The surface covered by the nanobody lay on a putative acetyltransferase from Sulfitobacter. At its centre ran a helix with an acidic end and a stretch of exposed nonpolar side chains, followed by a loop whose backbone offered hydrogen bonds.

Target sequence: MITISKADHAAQDIQDLAIAHASFCDGTSPSESCHRLPIECLRTPDLIVWAAYEGDVLLGIGALKTLSDGGGEIKSMHTTEQARGRGVAKAMLLHLIKEAESANMTVLSLETGTHPAFAPARALYTRFEFNECPPFGDYVVDPHSVFMTRKLSVLEIAE

Starting nanobody: QVQLVESGGGLVQAGGSLRLSCTASGRTDSILGMAWFRQAPGKEREFLATVIVRTGGTYYMDSVKGRFTISRDKGKNTVYLQMDSLKPEDTAVYYCTALVAEGGWKKYWGQGTQVTVSS

A model of the two together, with the target as the first chain:
Amino acid sequence: MITISKADHAAQDIQDLAIAHASFCDGTSPSESCHRLPIECLRTPDLIVWAAYEGDVLLGIGALKTLSDGGGEIKSMHTTEQARGRGVAKAMLLHLIKEAESANMTVLSLETGTHPAFAPARALYTRFEFNECPPFGDYVVDPHSVFMTRKLSVLEIAE
Amino acid sequence: QVQLVESGGGLVQAGGSLRLSCTASGRTDSILGMAWFRQAPGKEREFLATVIVRTGGTYYMDSVKGRFTISRDKGKNTVYLQMDSLKPEDTAVYYCTALVAEGGWKKYWGQGTQVTVSS
Repeated sequence: MITISKADHAAQDIQDLAIAHASFCDGTSPSESCHRLPIECLRTPDLIVWAAYEGDVLLGIGALKTLSDGGGEIKSMHTTEQARGRGVAKAMLLHLIKEAESANMTVLSLETGTHPAFAPARALYTRFEFNECPPFGDYVVDPHSVFMTRKLSVLEIAE
Repeated sequence: QVQLVESGGGLVQAGGSLRLSCTASGRTDSILGMAWFRQAPGKEREFLATVIVRTGGTYYMDSVKGRFTISRDKGKNTVYLQMDSLKPEDTAVYYCTALVAEGGWKKYWGQGTQVTVSS
């Protein structure tokens, strides 16, 4: 059974997966360096990191950032090799959507890659009603980036 | 400061094998992980594989899983990429990277080594 809970940033398995994620990322941009260890770059007041486990085995991480406009951003989605074919990315995405809704966010956005290797991720996001959008927040147009967004559920008002 | 030198590139026929090496020098005791990327002419640079120094854990891009193997020689600060069943589309410049703890972290890149796979 896959369980998802807030990540313990001190846990060694979480730190190792954050290193794997940082090693995976391309380029020499700010995402290539940070003044803290990779997991500590994810410790900010506006970002919650979630971890997916089966028993004691870490399967993946994903993060939800609160944006200043009341929306959310999905960040740092990464899974282990042990997680392949087990629906961990889907489970994490569903969890982050539910967390964003519980936080009364009206929109949820993300950045992903244009490279064919990211096509499964783009397909997953499309199945969950994300659509391409212009860059958001501090992002700029980048030929290697695809930006996607979806609206979140609003509370119905009944009389 | 970390310096990375790749070697082992060259010309090989389709179906053949090559082993790339990348040796790190300088402040190597702070290396957290090492990885391989490649870039074919006119294409985006793409991630291939990484190994985590603490655990030896490995991660691979789907396109090379089963054909490429990353491994590390702890005693020589060297990472290898064993490439089997090579295809013409594997033709590229192959780059080694190291993720280094320096107050936070920084990624270092090698110069690259050319691999050419002929049909």

All structures and binding effects described here were predicted by computation, and none was measured at the bench. Residues are numbered sequentially along each chain, without an antibody scheme.

Initially, binder Leu32, Ile52, Tyr59 and Leu99 covered target Ile19, Ala20 and Ala22, while CDR3 reached the loop. Each trial mutated the baseline, meaning the best nanobody so far.

In trial 1, p.Arg54Ile and p.Gly57Arg in CDR2 were predicted to stabilize the complex greatly, and became the baseline. Binder position 54 gave up its salt bridge to target Asp16, but Arg57 formed a new one and also lay against target Asp13. Binder Thr50, Ile52 and Thr55 gained contacts too. The positive charge may have been better placed for the acidic end of the helix, although neither mutation was tested alone.

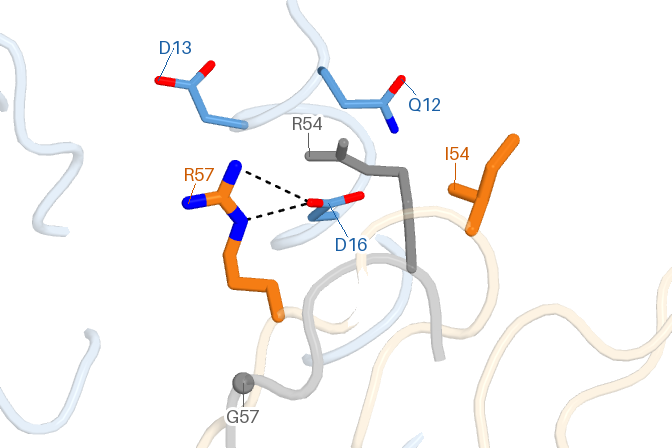
Mutations p.Arg54Ile and p.Gly57Arg, old side chains gray and new ones orange, beside target Gln12, Asp13 and Asp16 in blue. Throughout, dashed lines are the polar contacts of just the one model drawn; the text goes by what most predictions agree on, which may be fewer bonds.

Trial 2 combined p.Leu32Lys, p.Gly33Lys, p.Ala101Val and p.Gly103Ser, and was predicted to destabilize the complex severely. No reliable binding arrangement emerged. Leu32 in CDR1 had rested on target Ile19 and Pro38, nonpolar partners that probably suited two lysines poorly.

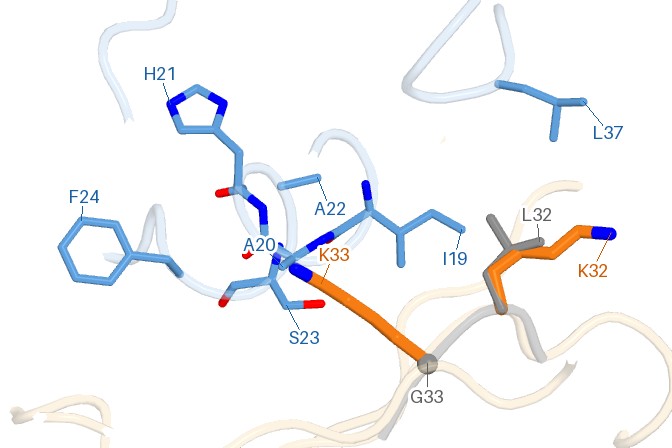
Mutations p.Gly33Lys and p.Leu32Lys, overlaid on the earlier pose near target Ile19, Ser23 and Leu37.

For trial 3, p.Gly33Arg, p.Thr55Ser, p.Tyr59Asp and p.Ala101Phe, strong destabilization was predicted, and the binder's placement became uncertain. Binder Tyr59 had covered target Leu17, Ala20 and Thr80. An aspartate would offer less surface and bring negative charge near target Asp16, one of several possible causes.

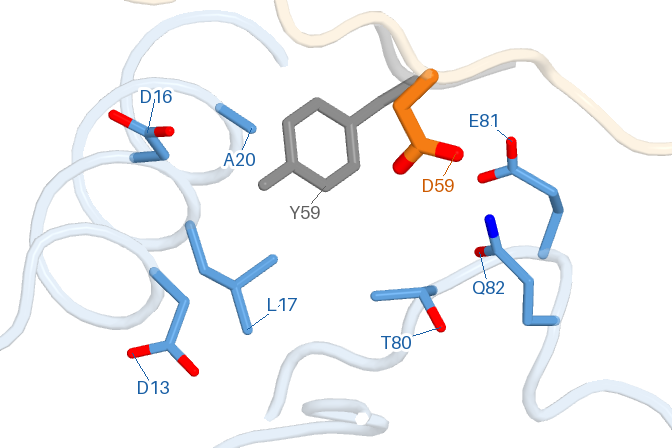
Mutation p.Tyr59Asp, overlaid on the earlier pose near target Asp16, Leu17, Ala20 and Thr80.

Trial 4 paired p.Thr50Asn with p.Lys107Arg and was predicted to destabilize the complex greatly, leaving no dependable model. Binder Thr50 had touched target Ala20, and Lys107 in CDR3 had hydrogen-bonded to the backbone of target Ser23 and Cys25. Arginine retained the charge, but its broader tip may not have fitted those carbonyls.

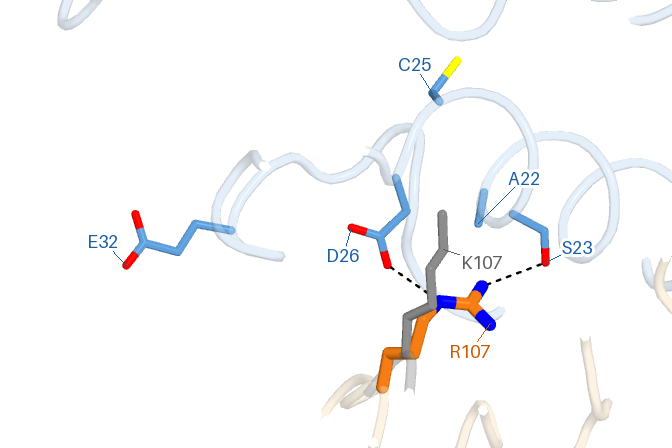
Mutation p.Lys107Arg beside target Ser23, Cys25 and Asp26.

In trial 5, p.Asp29Ser, p.Ile54Val, p.Thr55Ser and p.Ala101Asp were predicted to leave stability essentially unchanged, and were not kept. Binder Ser55 preserved the hydrogen bond that threonine had made to target Asp16, and the other mutated positions had little or no contact before or after.

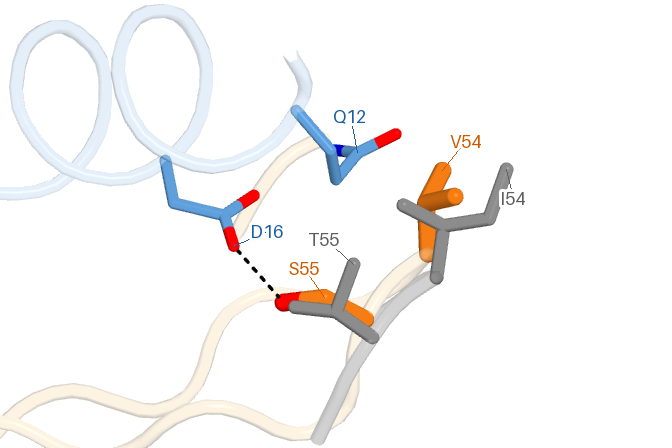
Mutations p.Thr55Ser and p.Ile54Val beside target Gln12 and Asp16.

Trial 6 introduced p.Ser30Gly and p.Gly103Arg, which were predicted to stabilize the complex and were carried forward. Binder position 30 stayed off the interface, and Arg103, like the glycine before it, only grazed the target loop. Elsewhere, binder Tyr59 reached target Asp16 and binder Ala101 reached target Arg36, but other interactions disappeared. The contacts did not clearly explain the gain.

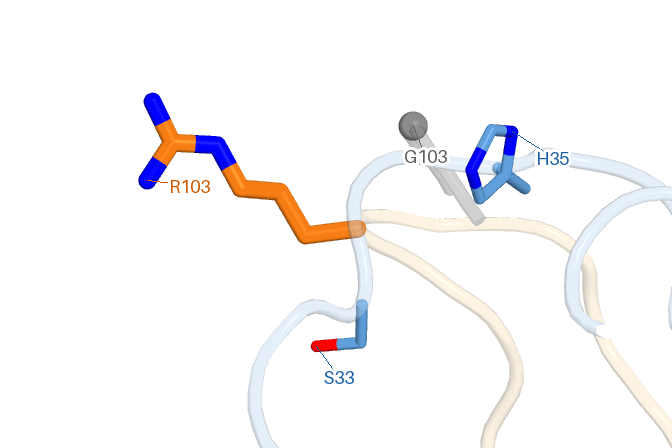
Mutation p.Gly103Arg beside target Ser33 and His35.

Together, p.Gly30Arg and p.Tyr59Phe in trial 7 were predicted to destabilize the complex. Binder Arg30 made no lasting contact. Phe59 still covered target Leu17 and Ala20 but lost Asp16 and Thr80, and binder Arg57 lost its salt bridge. The tyrosine hydroxyl may therefore have helped organize this polar edge.

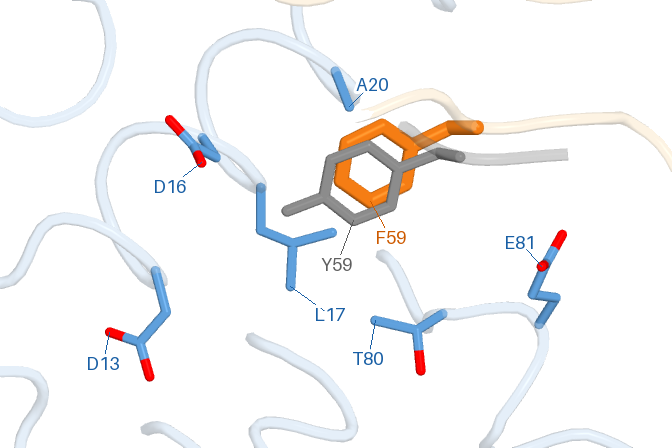
Mutation p.Tyr59Phe beside target Asp16, Leu17, Ala20 and Thr80.

Trial 8 made p.Ile52Asn, p.Ala101Gln, p.Gly104Thr and p.Lys107Asn, with a large predicted destabilization. The binder could not be placed reliably. Its Ile52 had lain against target Asp16 and Ile19, and its Lys107 had paired with target Asp26. Asparagines would remove nonpolar surface at the first site, and both reach and charge at the second.

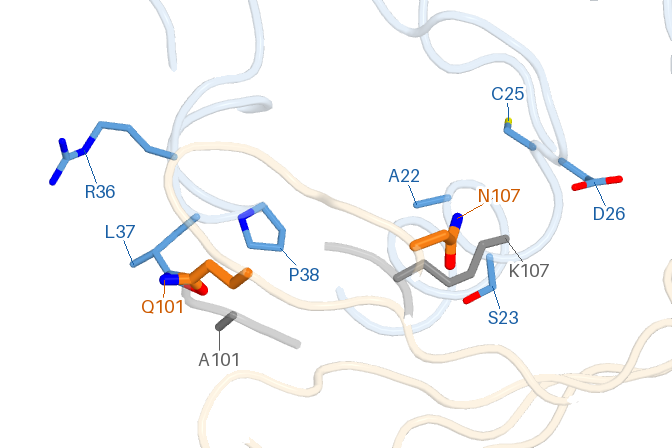
Mutations p.Lys107Asn and p.Ala101Gln beside target Ser23, Asp26 and Arg36.

In trial 9, p.Ile52Leu, p.Tyr59Ile, p.Leu99His and p.Gly104Tyr were predicted to destabilize the complex sharply, and no trustworthy structure resulted. Binder Ile52, Tyr59 and Leu99 had all fitted against the target helix. Reshaping them together, with a polar histidine facing target Ile19 and Ala22, plausibly spoiled that fit.

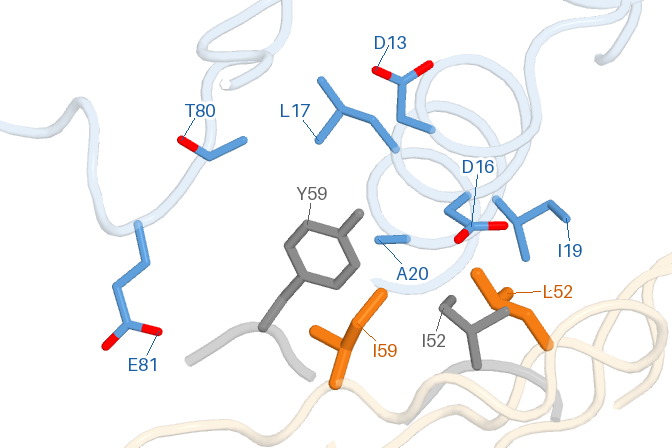
Mutations p.Tyr59Ile and p.Ile52Leu beside target Leu17, Ile19 and Ala20.

Trial 10, p.Tyr59Met with p.Trp105His, was predicted to destabilize the complex. Binder Met59 kept target Leu17 and Ala20 but lost Asp16 and Thr80. In CDR3, Trp105 had touched target Ala22, Ser29, Pro30 and Pro38. The smaller histidine met target Pro38 and Cys41 and hydrogen-bonded to the Arg36 backbone, apparently too little to offset the combined losses.

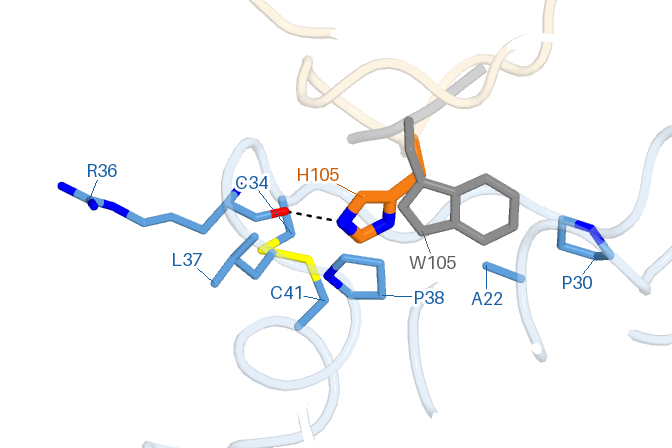
Mutation p.Trp105His beside target Ala22, Arg36, Pro38 and Cys41.

For p.Leu32Ile and p.Ala101Asp in trial 11, the prediction was a destabilized complex. Binder Ile32 retained target Ile19 but lost Leu37, while binder Asp101 left target Arg36 and sat near the like charge of Glu40. Repulsion may have contributed, but the same aspartate had been tolerated in trial 5, where it made no lasting contact, so any cost seemed to depend on its setting.

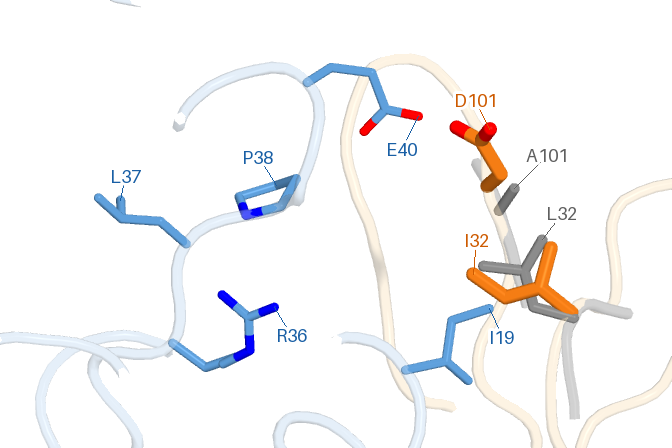
Mutations p.Leu32Ile and p.Ala101Asp beside target Ile19, Arg36, Leu37 and Glu40.

Trial 12 brought together p.Leu32Gly, p.Arg57Tyr, p.Tyr59Trp and p.Leu99Ile, which were predicted to destabilize the complex. In the binder, Gly32 lost the leucine's packing, Tyr57 could form no salt bridge, and Ile99 exchanged target Ile19 for Ser23. Binder Trp59 found target His78, Glu81 and Arg84, but these new partners seemingly did not repay the losses along the central helix.

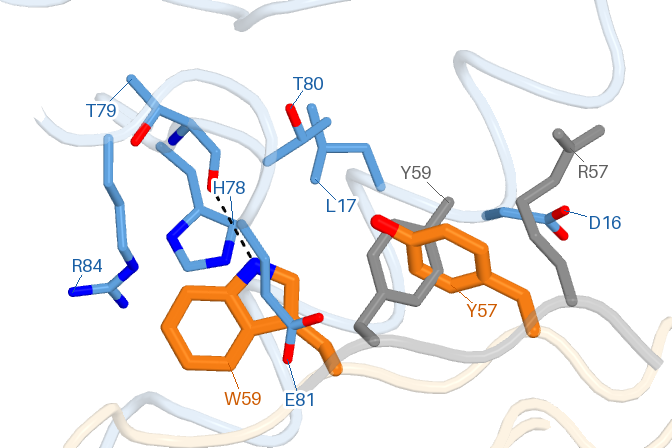
Mutations p.Tyr59Trp and p.Arg57Tyr beside target Asp16, His78, Glu81 and Arg84.

In trial 13, p.Thr55His and p.Leu99Tyr were predicted to destabilize the complex severely, leaving its geometry unresolved. Binder Thr55 had hydrogen-bonded to target Asp16, and binder Leu99 had sat against target Ile19 and Ala22. Either new ring could have been too bulky for its site.

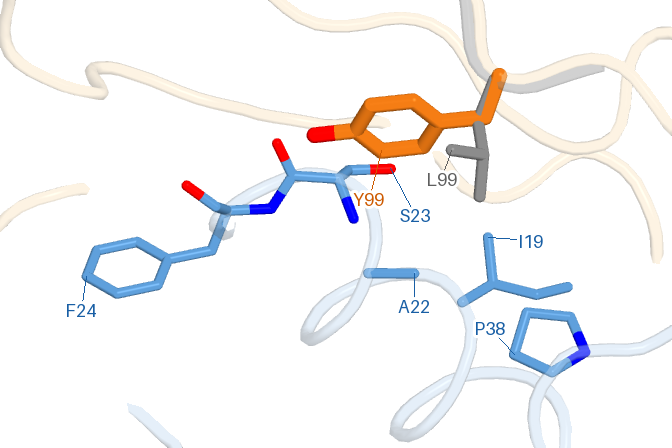
Mutation p.Leu99Tyr, overlaid on the earlier pose near target Ile19, Ala22 and Ser23.

Trial 14 tested p.Ile52Val and p.Arg57Lys, a pair predicted to destabilize the complex. Binder Val52 kept the isoleucine's partners, whereas Lys57 lost target Asp13 and the salt bridge to Asp16. This suggested that arginine's reach and forked guanidinium group mattered as well as its charge.

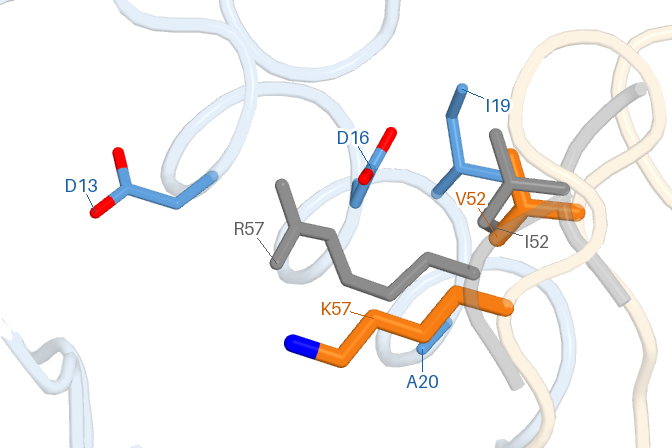
Mutations p.Ile52Val and p.Arg57Lys beside target Asp13, Asp16 and Ile19.

In trial 15, p.Met34Leu, p.Ile54Lys, p.Arg103Gln and p.Trp105Tyr were predicted to stabilize the complex, and entered the baseline. Binder Lys54 hydrogen-bonded to target Gln12, which isoleucine had only brushed. Binder Tyr105 lost target Pro30 but kept Ala22, Ser29 and Pro38, added Gly27, Thr28, Leu37 and Cys41, and paired backbone to backbone with Ser29. Binder Leu34 and Gln103 made little or no contact, though the gain could be assigned only to the set.

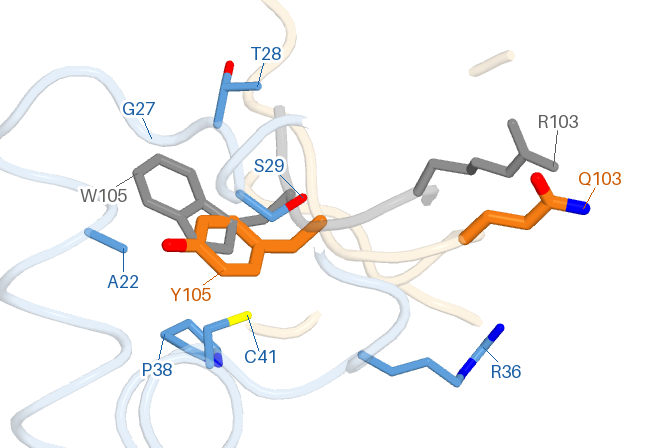
Mutations p.Trp105Tyr and p.Arg103Gln beside target Gly27, Thr28, Ser29 and Pro38.

Trial 16 comprised p.Leu32Ile, p.Thr50Ile, p.Tyr59Thr and p.Tyr105His, and was predicted to destabilize the complex. Both isoleucines added nonpolar contacts. However, binder Thr59 no longer reached target Asp16, Leu17, Ala20 or Thr80, and binder His105 traded the target's Gly27 to Ser29 segment for a hydrogen bond to the Arg36 backbone. Losing both tyrosines probably outweighed the additions.

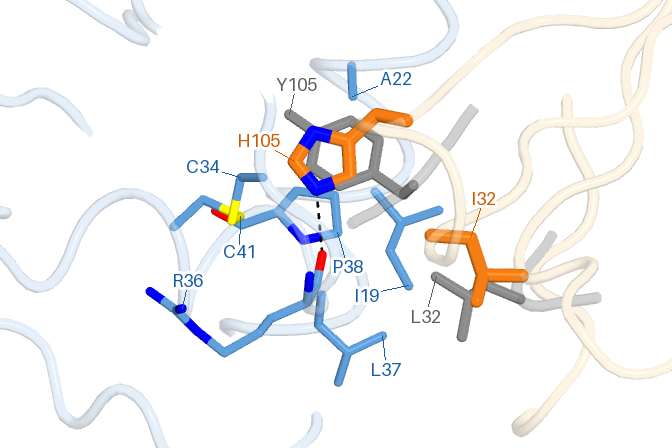
Mutations p.Tyr105His and p.Leu32Ile beside target Ile19, Arg36, Pro38 and Cys41.

With p.Gly33Ala and p.Tyr105Trp, trial 17 was predicted to destabilize the complex. Binder Ala33, like glycine, only skimmed the helix. The restored tryptophan touched just target Pro30 and Pro38, without the hydrogen bonds to Ser29. This supported a better fit for tyrosine, although the alanine could have shared responsibility.

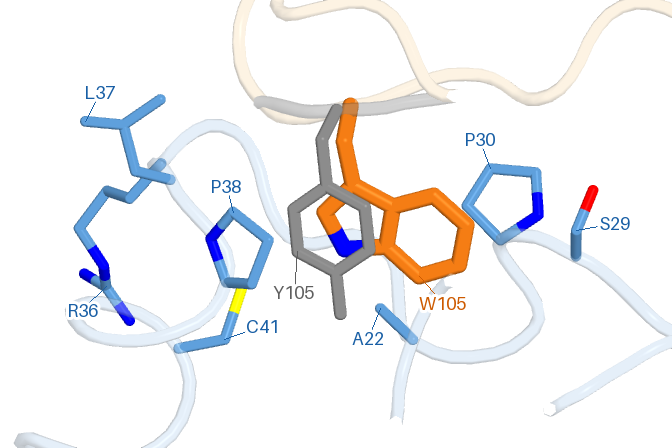
Mutation p.Tyr105Trp beside target Ser29, Pro30 and Pro38.

The best design was that of trial 15, predicted to form a far more stable complex than the starting nanobody. Its net mutations were p.Ser30Gly, p.Met34Leu, p.Arg54Lys, p.Gly57Arg, p.Gly103Gln and p.Trp105Tyr.

Final nanobody: QVQLVESGGGLVQAGGSLRLSCTASGRTDGILGLAWFRQAPGKEREFLATVIVKTGRTYYMDSVKGRFTISRDKGKNTVYLQMDSLKPEDTAVYYCTALVAEQGYKKYWGQGTQVTVSS

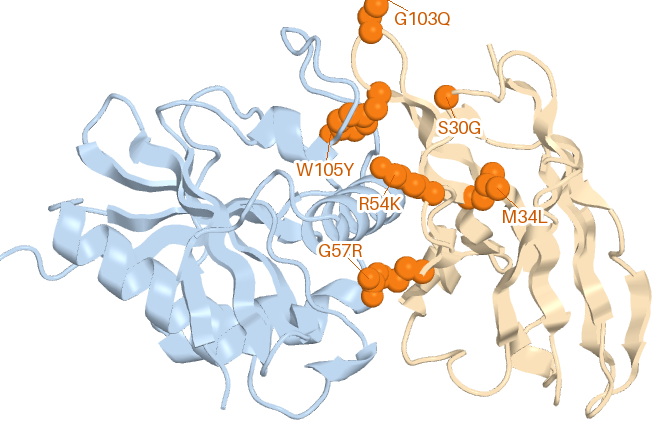
The final complex, with the target pale blue, the binder pale orange and side chains that differ from the start as orange spheres.

At the acidic end of the target helix, the predictions favored binder Arg57 and a small hydroxyl side chain at position 55, both engaging target Asp16, with binder Lys54 reaching target Gln12. Along the nonpolar stretch they favored aliphatic Leu32, Ile52 and Leu99 on the binder, beside Tyr59, whose ring and hydroxyl spanned nonpolar and polar surface. At the target loop they favored binder Tyr105 for broad packing and Lys107 for bonding to backbone carbonyls. The binder's framework also covered target Phe24 and paired with target Arg84, but was never varied.

The predictions disfavored designs with long charged side chains at binder positions 32 or 33, rings at 99, or any tested replacement of Arg57, Tyr59 or Lys107, even a conservative one. Because mutations always came in groups, each of these preferences remained an inference.